# A minibinder against an RNA 2',3'-cyclic phosphodiesterase

The starting design is a 63-residue helical minibinder that lies across strands and loops of an RNA 2',3'-cyclic phosphodiesterase from Salibacter. Every structure here is computed rather than measured, as is every judgment that a change strengthens, weakens or preserves binding.

Target: MRLFLSIPIGKKIAVKLASCIELFPDDHKLRWIPPANYHITLLFIGETGEQSVGEIKKAVKDVLNSSPSLPQLTFNGFKTVPNNKSKMIWAAYEQSKQWQTFRDNLHYAVIGKGKPDHAVFSPHVTMARVYDKKPIQCPDVSGEMDLTVKPNELILMQSLLKKKGAEYEHIHHFQLP

Starting binder: MEEFIKSLTVEEAHDVAIHLLEDYVMGKIEGKPDEESLENGLKIIKRYKLKEVSLEDVEEVYR

Predicted structure:
């Protein structure tokens, strides 16, 4: 099973993000991610035996039970990534110490002990994969709509790699404090 | 996997290759590199001669 922990963004935010697609230049070769698949990846777990799912659920619940309340996620604009190479379009969200600490605690409990290579947790929604090299002008929607994510749950997700893109299955839902 | 790879269009192959490289990179960041995903991603790049996809670009996304 290919697993990850997801922060669902909610239907209202997904619809608002999808409505922004029309504001992008239409002269690029790209694939827009279906809005039903919009999410923020909190922790990538990867290939996992079915027998380990119970231990993962317990580890996540234990971290949640010992964690403070988490702040909302503030929208930080549309970005092309990597910088200067436009391979994807992200709806980027602001980083925070609280989310970084929580994600690091999840890594320790779920993945295991050791020194993870601590990449900064950069919350984002992948909106598109880009197939050409032309620079993309991302629209600025600041002040026009509220794209704030106020998460109340986490979802343990299985992803299935398909020709037309990933398909997702919800394995377990966790209530956020 | 071999049959799945052979069945891809060029656009599908580009997307699938990036996805497999992302799995490898995200797993590596977590200390669990998925060598099979890397191997399959590189196979797709070679088979379809994808010039716009590289491991280095995907690594740069998540550094």
């Amino acid at each position: 099973m290919r697993l990850f922990l997801s922060i669902p963004i909610g239907k209202k935010i997904a619809v608002k993000l999808a409505s922004c697609i029309e504001l992008f230049p239409d002269d690029h070769k790209l694939r827009w991610i279906p809005p039903a698949n919009y999410h923020i990846t909190l922790l990538f777990i990867g290939e996992t035996g079915e027998q380990s799912v119970g231990e993962i659920k317990k580890a996540v619940k234990d971290v949640l039970n010992s964690s403070p309340s988490l702040p909302q996620l503030t929208f930080n604009g549309f970005k092309t990534v990597p910088n200067n190479k436009s391979k994807m379009i992200w709806a980027a969200y602001e980083q925070s110490k609280q989310w970084q600490t929580f994600r690091d605690n999840l890594h320790y409990a779920v993945i295991g002990k050791g020194k993870p290579d601590h990449a900064v947790f950069s919350p984002h929604v992948t909106m598109a994969r880009v197939y050409d090299k032309k620079p993309i002008q991302c629209p600025d929607v600041s002040g026009e709509m509220d794209l704030t994510v106020k998460p109340n749950e986490l979802i343990l997700m299985q992803s299935l790699l398909k020709k037309k893109g990933a398909e997702y299955e919800h394995i377990h839902h966790f209530q956020l404090p | 996997m071999e049959e799945f790879i052979k069945s891809l269009t060029v656009e599908e192959a580009h997307d699938v290759a990036i996805h497999l490289l992302e799995d490898y990179v995200m797993g590596k960041i977590e200390g669990k590199p998925d060598e099979e995903s890397l191997e399959n991603g590189l196979k797709i790049i070679k088979r379809y001669k994808l010039k716009e996809v590289s491991l280095e670009d995907v690594e740069e996304v998540y550094r």

The binder's helix 1 rests against the target's L161–K163 loop. Helix 2 supplies most of the interface, offering acidic side chains to target R2, R31, R103 and R129 and nonpolar ones to target L161 and F44. The loop after it reaches target I45 and I111, while helix 4 covers target V81, P82 and W90.

## Charged contacts around the interface

The first step combines D23->Y, E30->L and E52->R. Introduced into this binder, the swaps are a predicted setback for binding. The original acids form salt bridges with the target: D23 with R2, E30 with R103, and E52 with K87 and K133. The variant has no reliable pose, plausibly because it removes all these pairings and puts arginine beside lysines. The starting design stays.

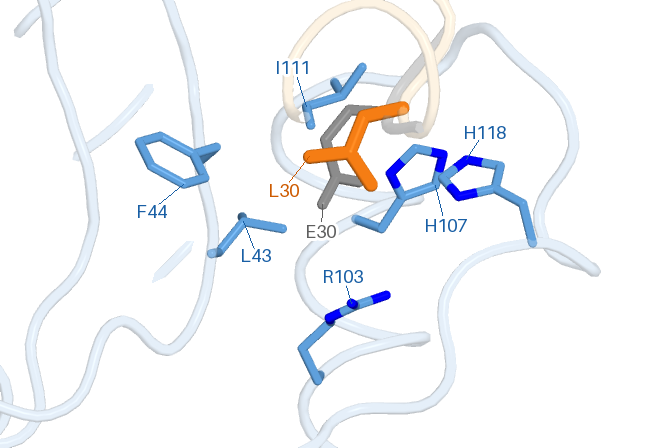
Binder swap E30->L near target F44, R103, H107 and I111, with the old side chain gray, the new one orange and target residues blue. The close-ups each come from a single predicted structure, whose polar contacts are dashed; the text follows the consensus of the predictions, so the two can differ.

Next come S7->A and D57->Q. Computationally, this binder compares very unfavorably with the best design so far. Binder S7 hydrogen-bonds to target K163, and binder D57 pairs with target K85. Alanine lacks the hydroxyl and glutamine the charge, but the variant cannot be placed with confidence, and neither loss can be singled out.

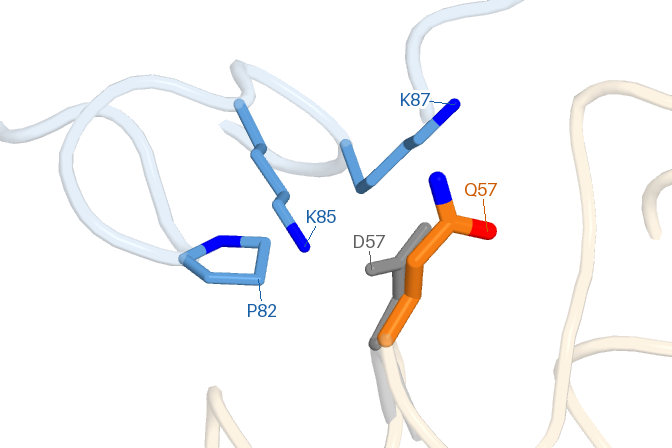
Binder swap D57->Q near target P82, K85 and K87, with the variant laid onto the earlier design's pose.

The following step makes K32->R and E60->D, and the mutant looks like an improvement in predicted binding. Binder K32 lies against target I111 and hydrogen-bonds to the backbone of I45. Arginine, whose guanidinium can donate in several directions, keeps those contacts and also reaches the backbone of target E47. The shorter D60 still touches target P82 but loses the salt bridge to K85. The added backbone bond is a plausible source of the gain, though it is not isolated. Both swaps are carried forward.

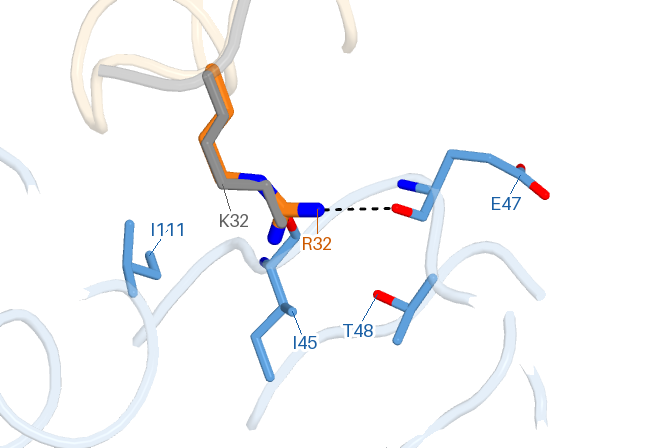
Binder swap K32->R beside target I45, E47, T48 and I111.

## Helix 4 and the far end of helix 2

Introducing V61->M and Y62->D is expected to lower binding sharply. Binder V61 nestles among target V81, P82, M88 and W90, whereas methionine touches only M88. Binder Y62 leans on target W90, and aspartate finds no lasting partner. Binder E52 also loses its salt bridges. This nonpolar patch seems poorly served by a flexible chain and a small charged group, and the pair is dropped.

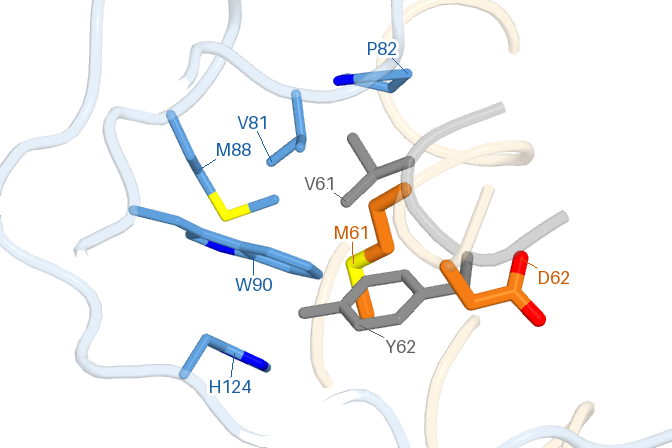
Binder swaps V61->M and Y62->D near target V81, P82, M88 and W90.

With E30->R and E52->L, the binder is predicted to hold the target far less firmly. Binder E30 pairs with target R103 and hydrogen-bonds to H107, so arginine would bring like charges together. Leucine at 52 cannot pair with the target's lysines. Either could explain why no dependable pose emerges.

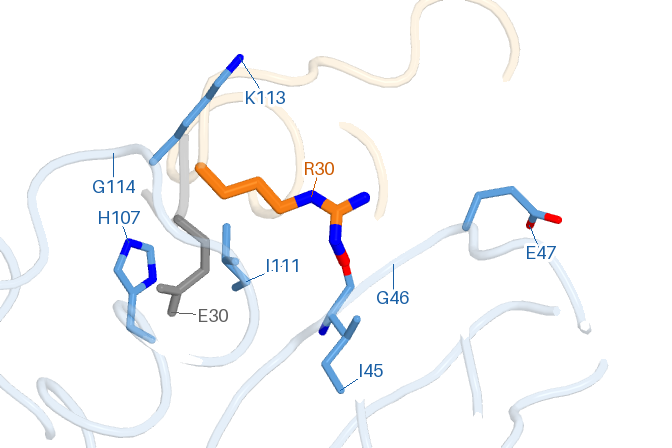
Binder swap E30->R near target I45, E47, H107 and I111.

Together, H14->R and E30->I are a neutral change for predicted binding. Binder R14 rests on target Y131 as histidine does, but comes close to the like charge of target K29. Binder I30 gives up the polar bonds to target R103 and H107 and instead lies against F44, I45, H107 and I111. Nonpolar contact may therefore substitute for the salt bridge here. The best design so far is unchanged.

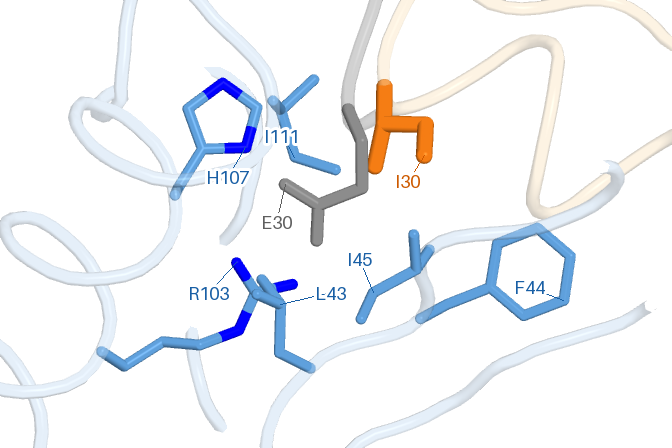
Binder swap E30->I among target F44, I45, R103, H107 and I111.

In the computation, a binder carrying F4->V, E30->H and G31->E fares much worse than the best design so far. Binder F4 spreads over target L161, K162 and K163, a span valine is unlikely to cover. Histidine at 30 lacks the negative charge, and replacing binder G31, which has no steady target contact, could strain its loop. Without a trustworthy pose, these remain possibilities.

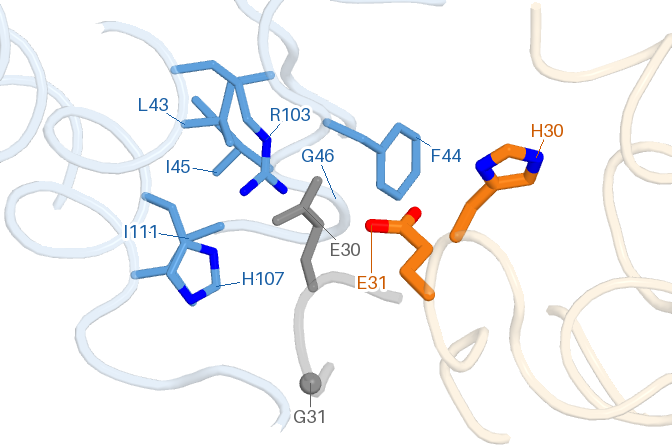
Binder swaps E30->H and G31->E near target F44, I45, R103 and H107, with the variant laid onto the earlier design's pose.

## Helix 2 along the target's strands

The mutant with H19->E and E22->F looks like a step backward in the prediction. Binder H19 hydrogen-bonds to target R129, and glutamate forms salt bridges with both R2 and R129 while staying against L161. However, binder F22 keeps only the contact with target M88 and surrenders the bridge from E22 to R129. Binder D15 and E52 also lose bridges, to target R129 and K87 respectively. Pairings gained at one position can evidently be offset elsewhere.

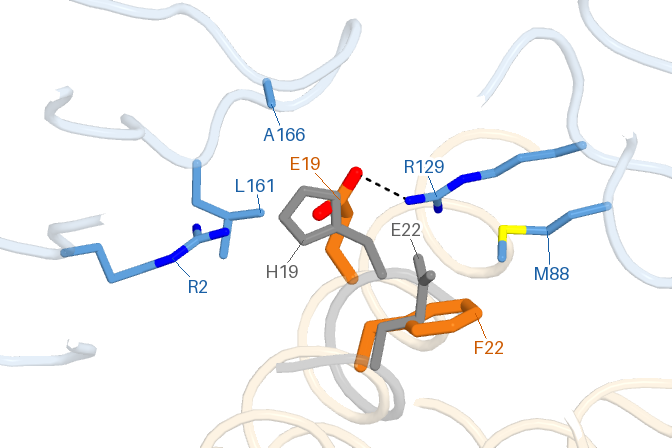
Binder swaps H19->E and E22->F near target R2, M88, R129 and L161.

Introducing M26->P and V61->I is predicted to weaken binding greatly. Binder M26 covers target F44, and proline both shortens that side chain and tends to disrupt a helix. Isoleucine adds bulk where binder V61 already fits against target V81, P82, M88 and W90. Proline is the likelier cause on chemical grounds, but there is no credible pose to check.

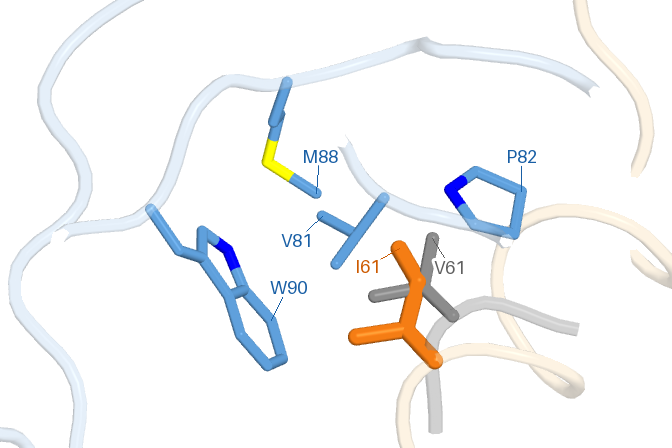
Binder swap V61->I near target V81, P82, M88 and W90.

With I18->W and H19->D, the modelled binder holds the target much more firmly. Binder I18 touches only target R129, whereas the broad tryptophan ring extends over K87, M88 and R129. Binder D19 turns the hydrogen bond with target R129 into a salt bridge and stays against L161, although binder E22 loses its own bridge to R129. An aromatic face and a neighboring acid plausibly suit an arginine well. Their shares of the gain are unknown, and both are carried forward.

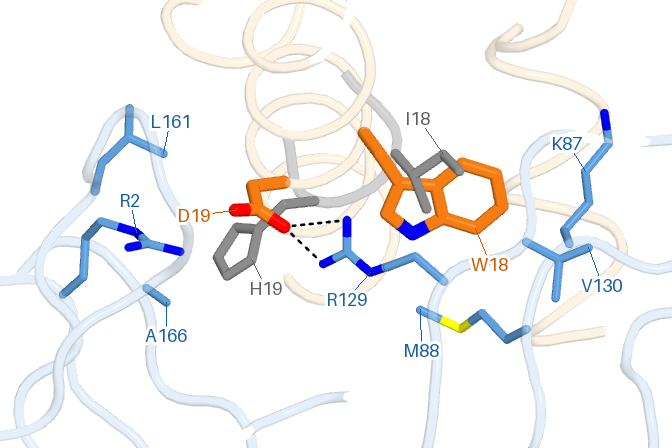
Binder swaps I18->W and H19->D near target K87, M88, R129 and L161.

## The binder's tyrosines and the target's R31 region

Introduced together, Y48->H and Y62->F are a large predicted setback. Binder Y62 lies on target W90, and phenylalanine preserves its ring. Binder Y48, in helix 3, has no steady target contact. The variant's pose is uncertain, and the interface contacts do not explain the result.

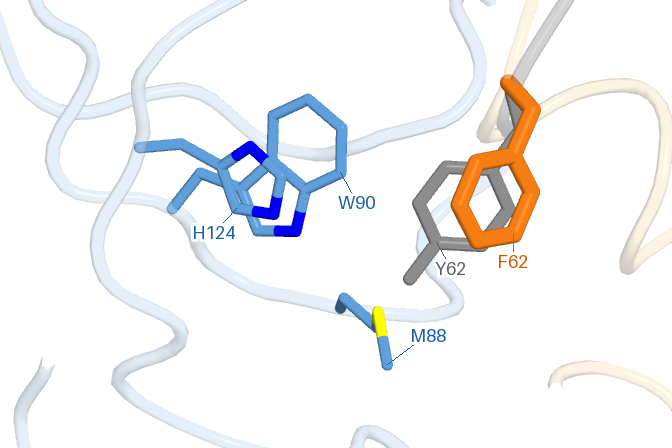
Binder swap Y62->F near target M88, W90 and H124, with the variant laid onto the earlier design's pose.

The next step pairs D15->I with Y62->F, and computed binding is comparable to that of the best design so far. Binder D15 bridges target R31 and R129 and hydrogen-bonds to Y131. Isoleucine trades these bonds for nonpolar contact with target R31 and K164, while binder F62 touches target M88 as well as W90. Phenylalanine is tolerated here, which points toward Y48->H in the previous step, perhaps through an effect on the binder's fold. Neither swap is adopted at this step.

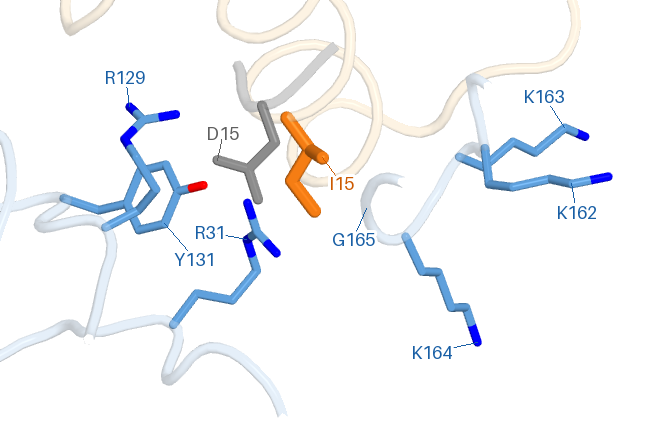
Binder swap D15->I near target R31, R129, Y131 and K164.

## Contacts along helix 2 and its loop

The mutant with D15->E, E22->K and R32->K looks like a long step backward for predicted binding. Glutamate lengthens the acid facing target R31 and R129. Binder E22 now only grazes target M88, but lysine would put positive charge near R129. Reverting binder R32 risks the backbone bond to target E47. No convincing pose is available to separate these effects.

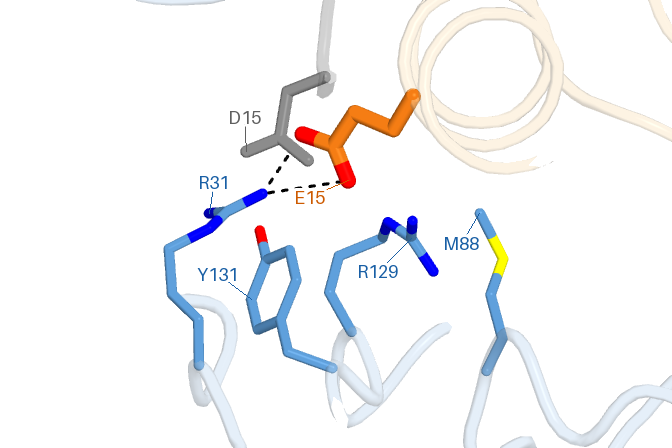
Binder swap D15->E near target R31, M88, R129 and Y131.

Introducing L20->G and R32->K is expected to lower binding. Binder L20 presses on target L161, while glycine makes no lasting contact and favors a helix less. Binder K32 still lies on target I111 but here bonds to neither the I45 nor the E47 backbone. Both losses probably matter, and the pair is set aside.

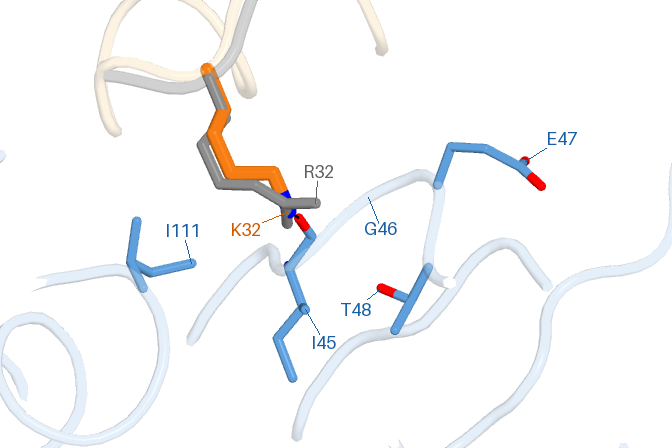
Binder swap R32->K beside target I45, E47 and I111.

With D19->Y and M26->K, the binder's predicted hold is far weaker. Tyrosine removes the acid that pairs with target R129, and lysine brings a charge to where methionine covers target F44. Both seem poor chemical matches, although the variant's placement is too uncertain to confirm either.

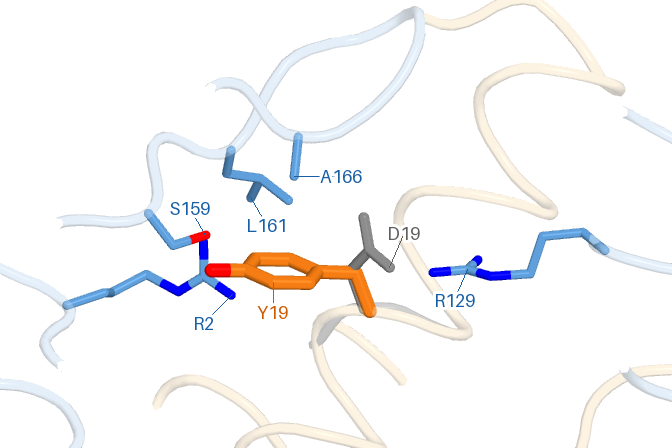
Binder swap D19->Y near target R2, R129 and L161, with the variant laid onto the earlier design's pose.

Introduced into this binder, H14->K, D15->I and I29->R are a predicted improvement. Binder K14 keeps histidine's contact with target Y131, and binder I15 again exchanges salt bridges for contact with target R31 and K164. Binder R29 touches target A119 as isoleucine does and adds a hydrogen bond to the backbone of V120. Since D15->I was part of a neutral pair earlier, that new bond is an appealing explanation, though an unproven one. All three swaps are carried forward.

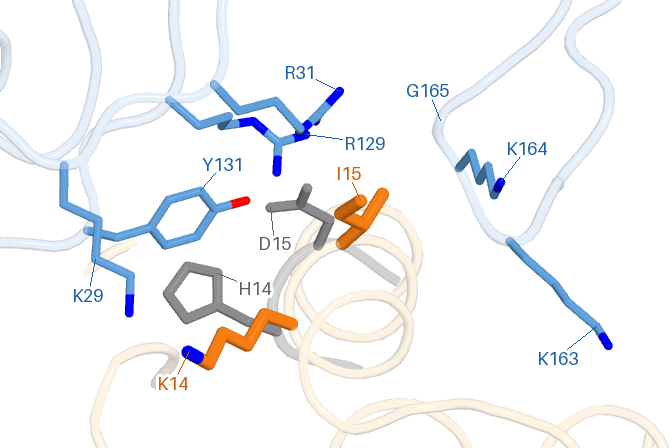
Binder swaps D15->I and H14->K near target K29, R31, Y131 and K164.

Computationally, the binder with L20->A and Y62->K compares unfavorably with the best design so far. Alanine hardly reaches target L161, which leucine covers. Lysine leaves target W90, where the tyrosine ring rests, and only brushes H124. Lost nonpolar contact at both sites is the likely cost, and the swaps are not kept.

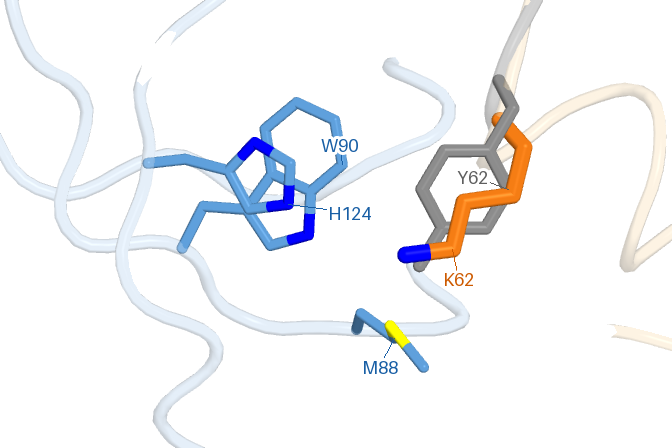
Binder swap Y62->K near target M88, W90 and H124.

## What the target wants

The best design overall carries H14->K, D15->I, I18->W, H19->D, I29->R, K32->R and E60->D. It has a confidently modelled interface and is predicted to bind far better than the start.

Final binder: MEEFIKSLTVEEAKIVAWDLLEDYVMGKREGRPDEESLENGLKIIKRYKLKEVSLEDVEDVYR

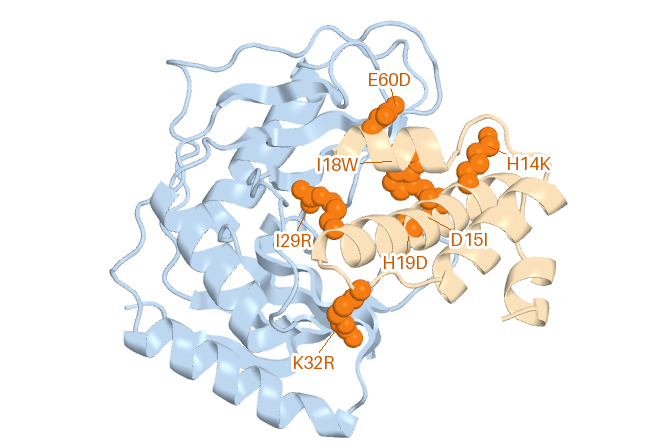
The final complex, with the target pale blue, the binder pale orange and side chains that differ from the start as orange spheres.

Every step changes several residues, so preferences at single positions are inferences. The predictions favor nonpolar coverage along the interface: binder F4, V16 and L20 at target L161, W18 over M88 and R129, and M26 on F44. On helix 4 they favor valine at 61 against target V81, M88 and W90, with an aromatic ring at 62.

They also favor arginines at binder positions 29 and 32, which reach the target's backbone at V120 and at I45 and E47. Acids suit the target's basic residues, with binder D23 at R2, E30 at R103, and D57 and D60 at K87 and K85 in the final model. Binder D19 arrives with the large gain, but its bridge to target R129 is not among the final contacts. Not every acid is needed, since isoleucine is tolerated at 15 and 30.

The predictions argue against shrinking binder position 20, putting proline or lysine at 26, charging 62, or turning acids into bases opposite the target's arginines and lysines. They also suggest keeping binder Y48, even though it makes no steady contact with the target.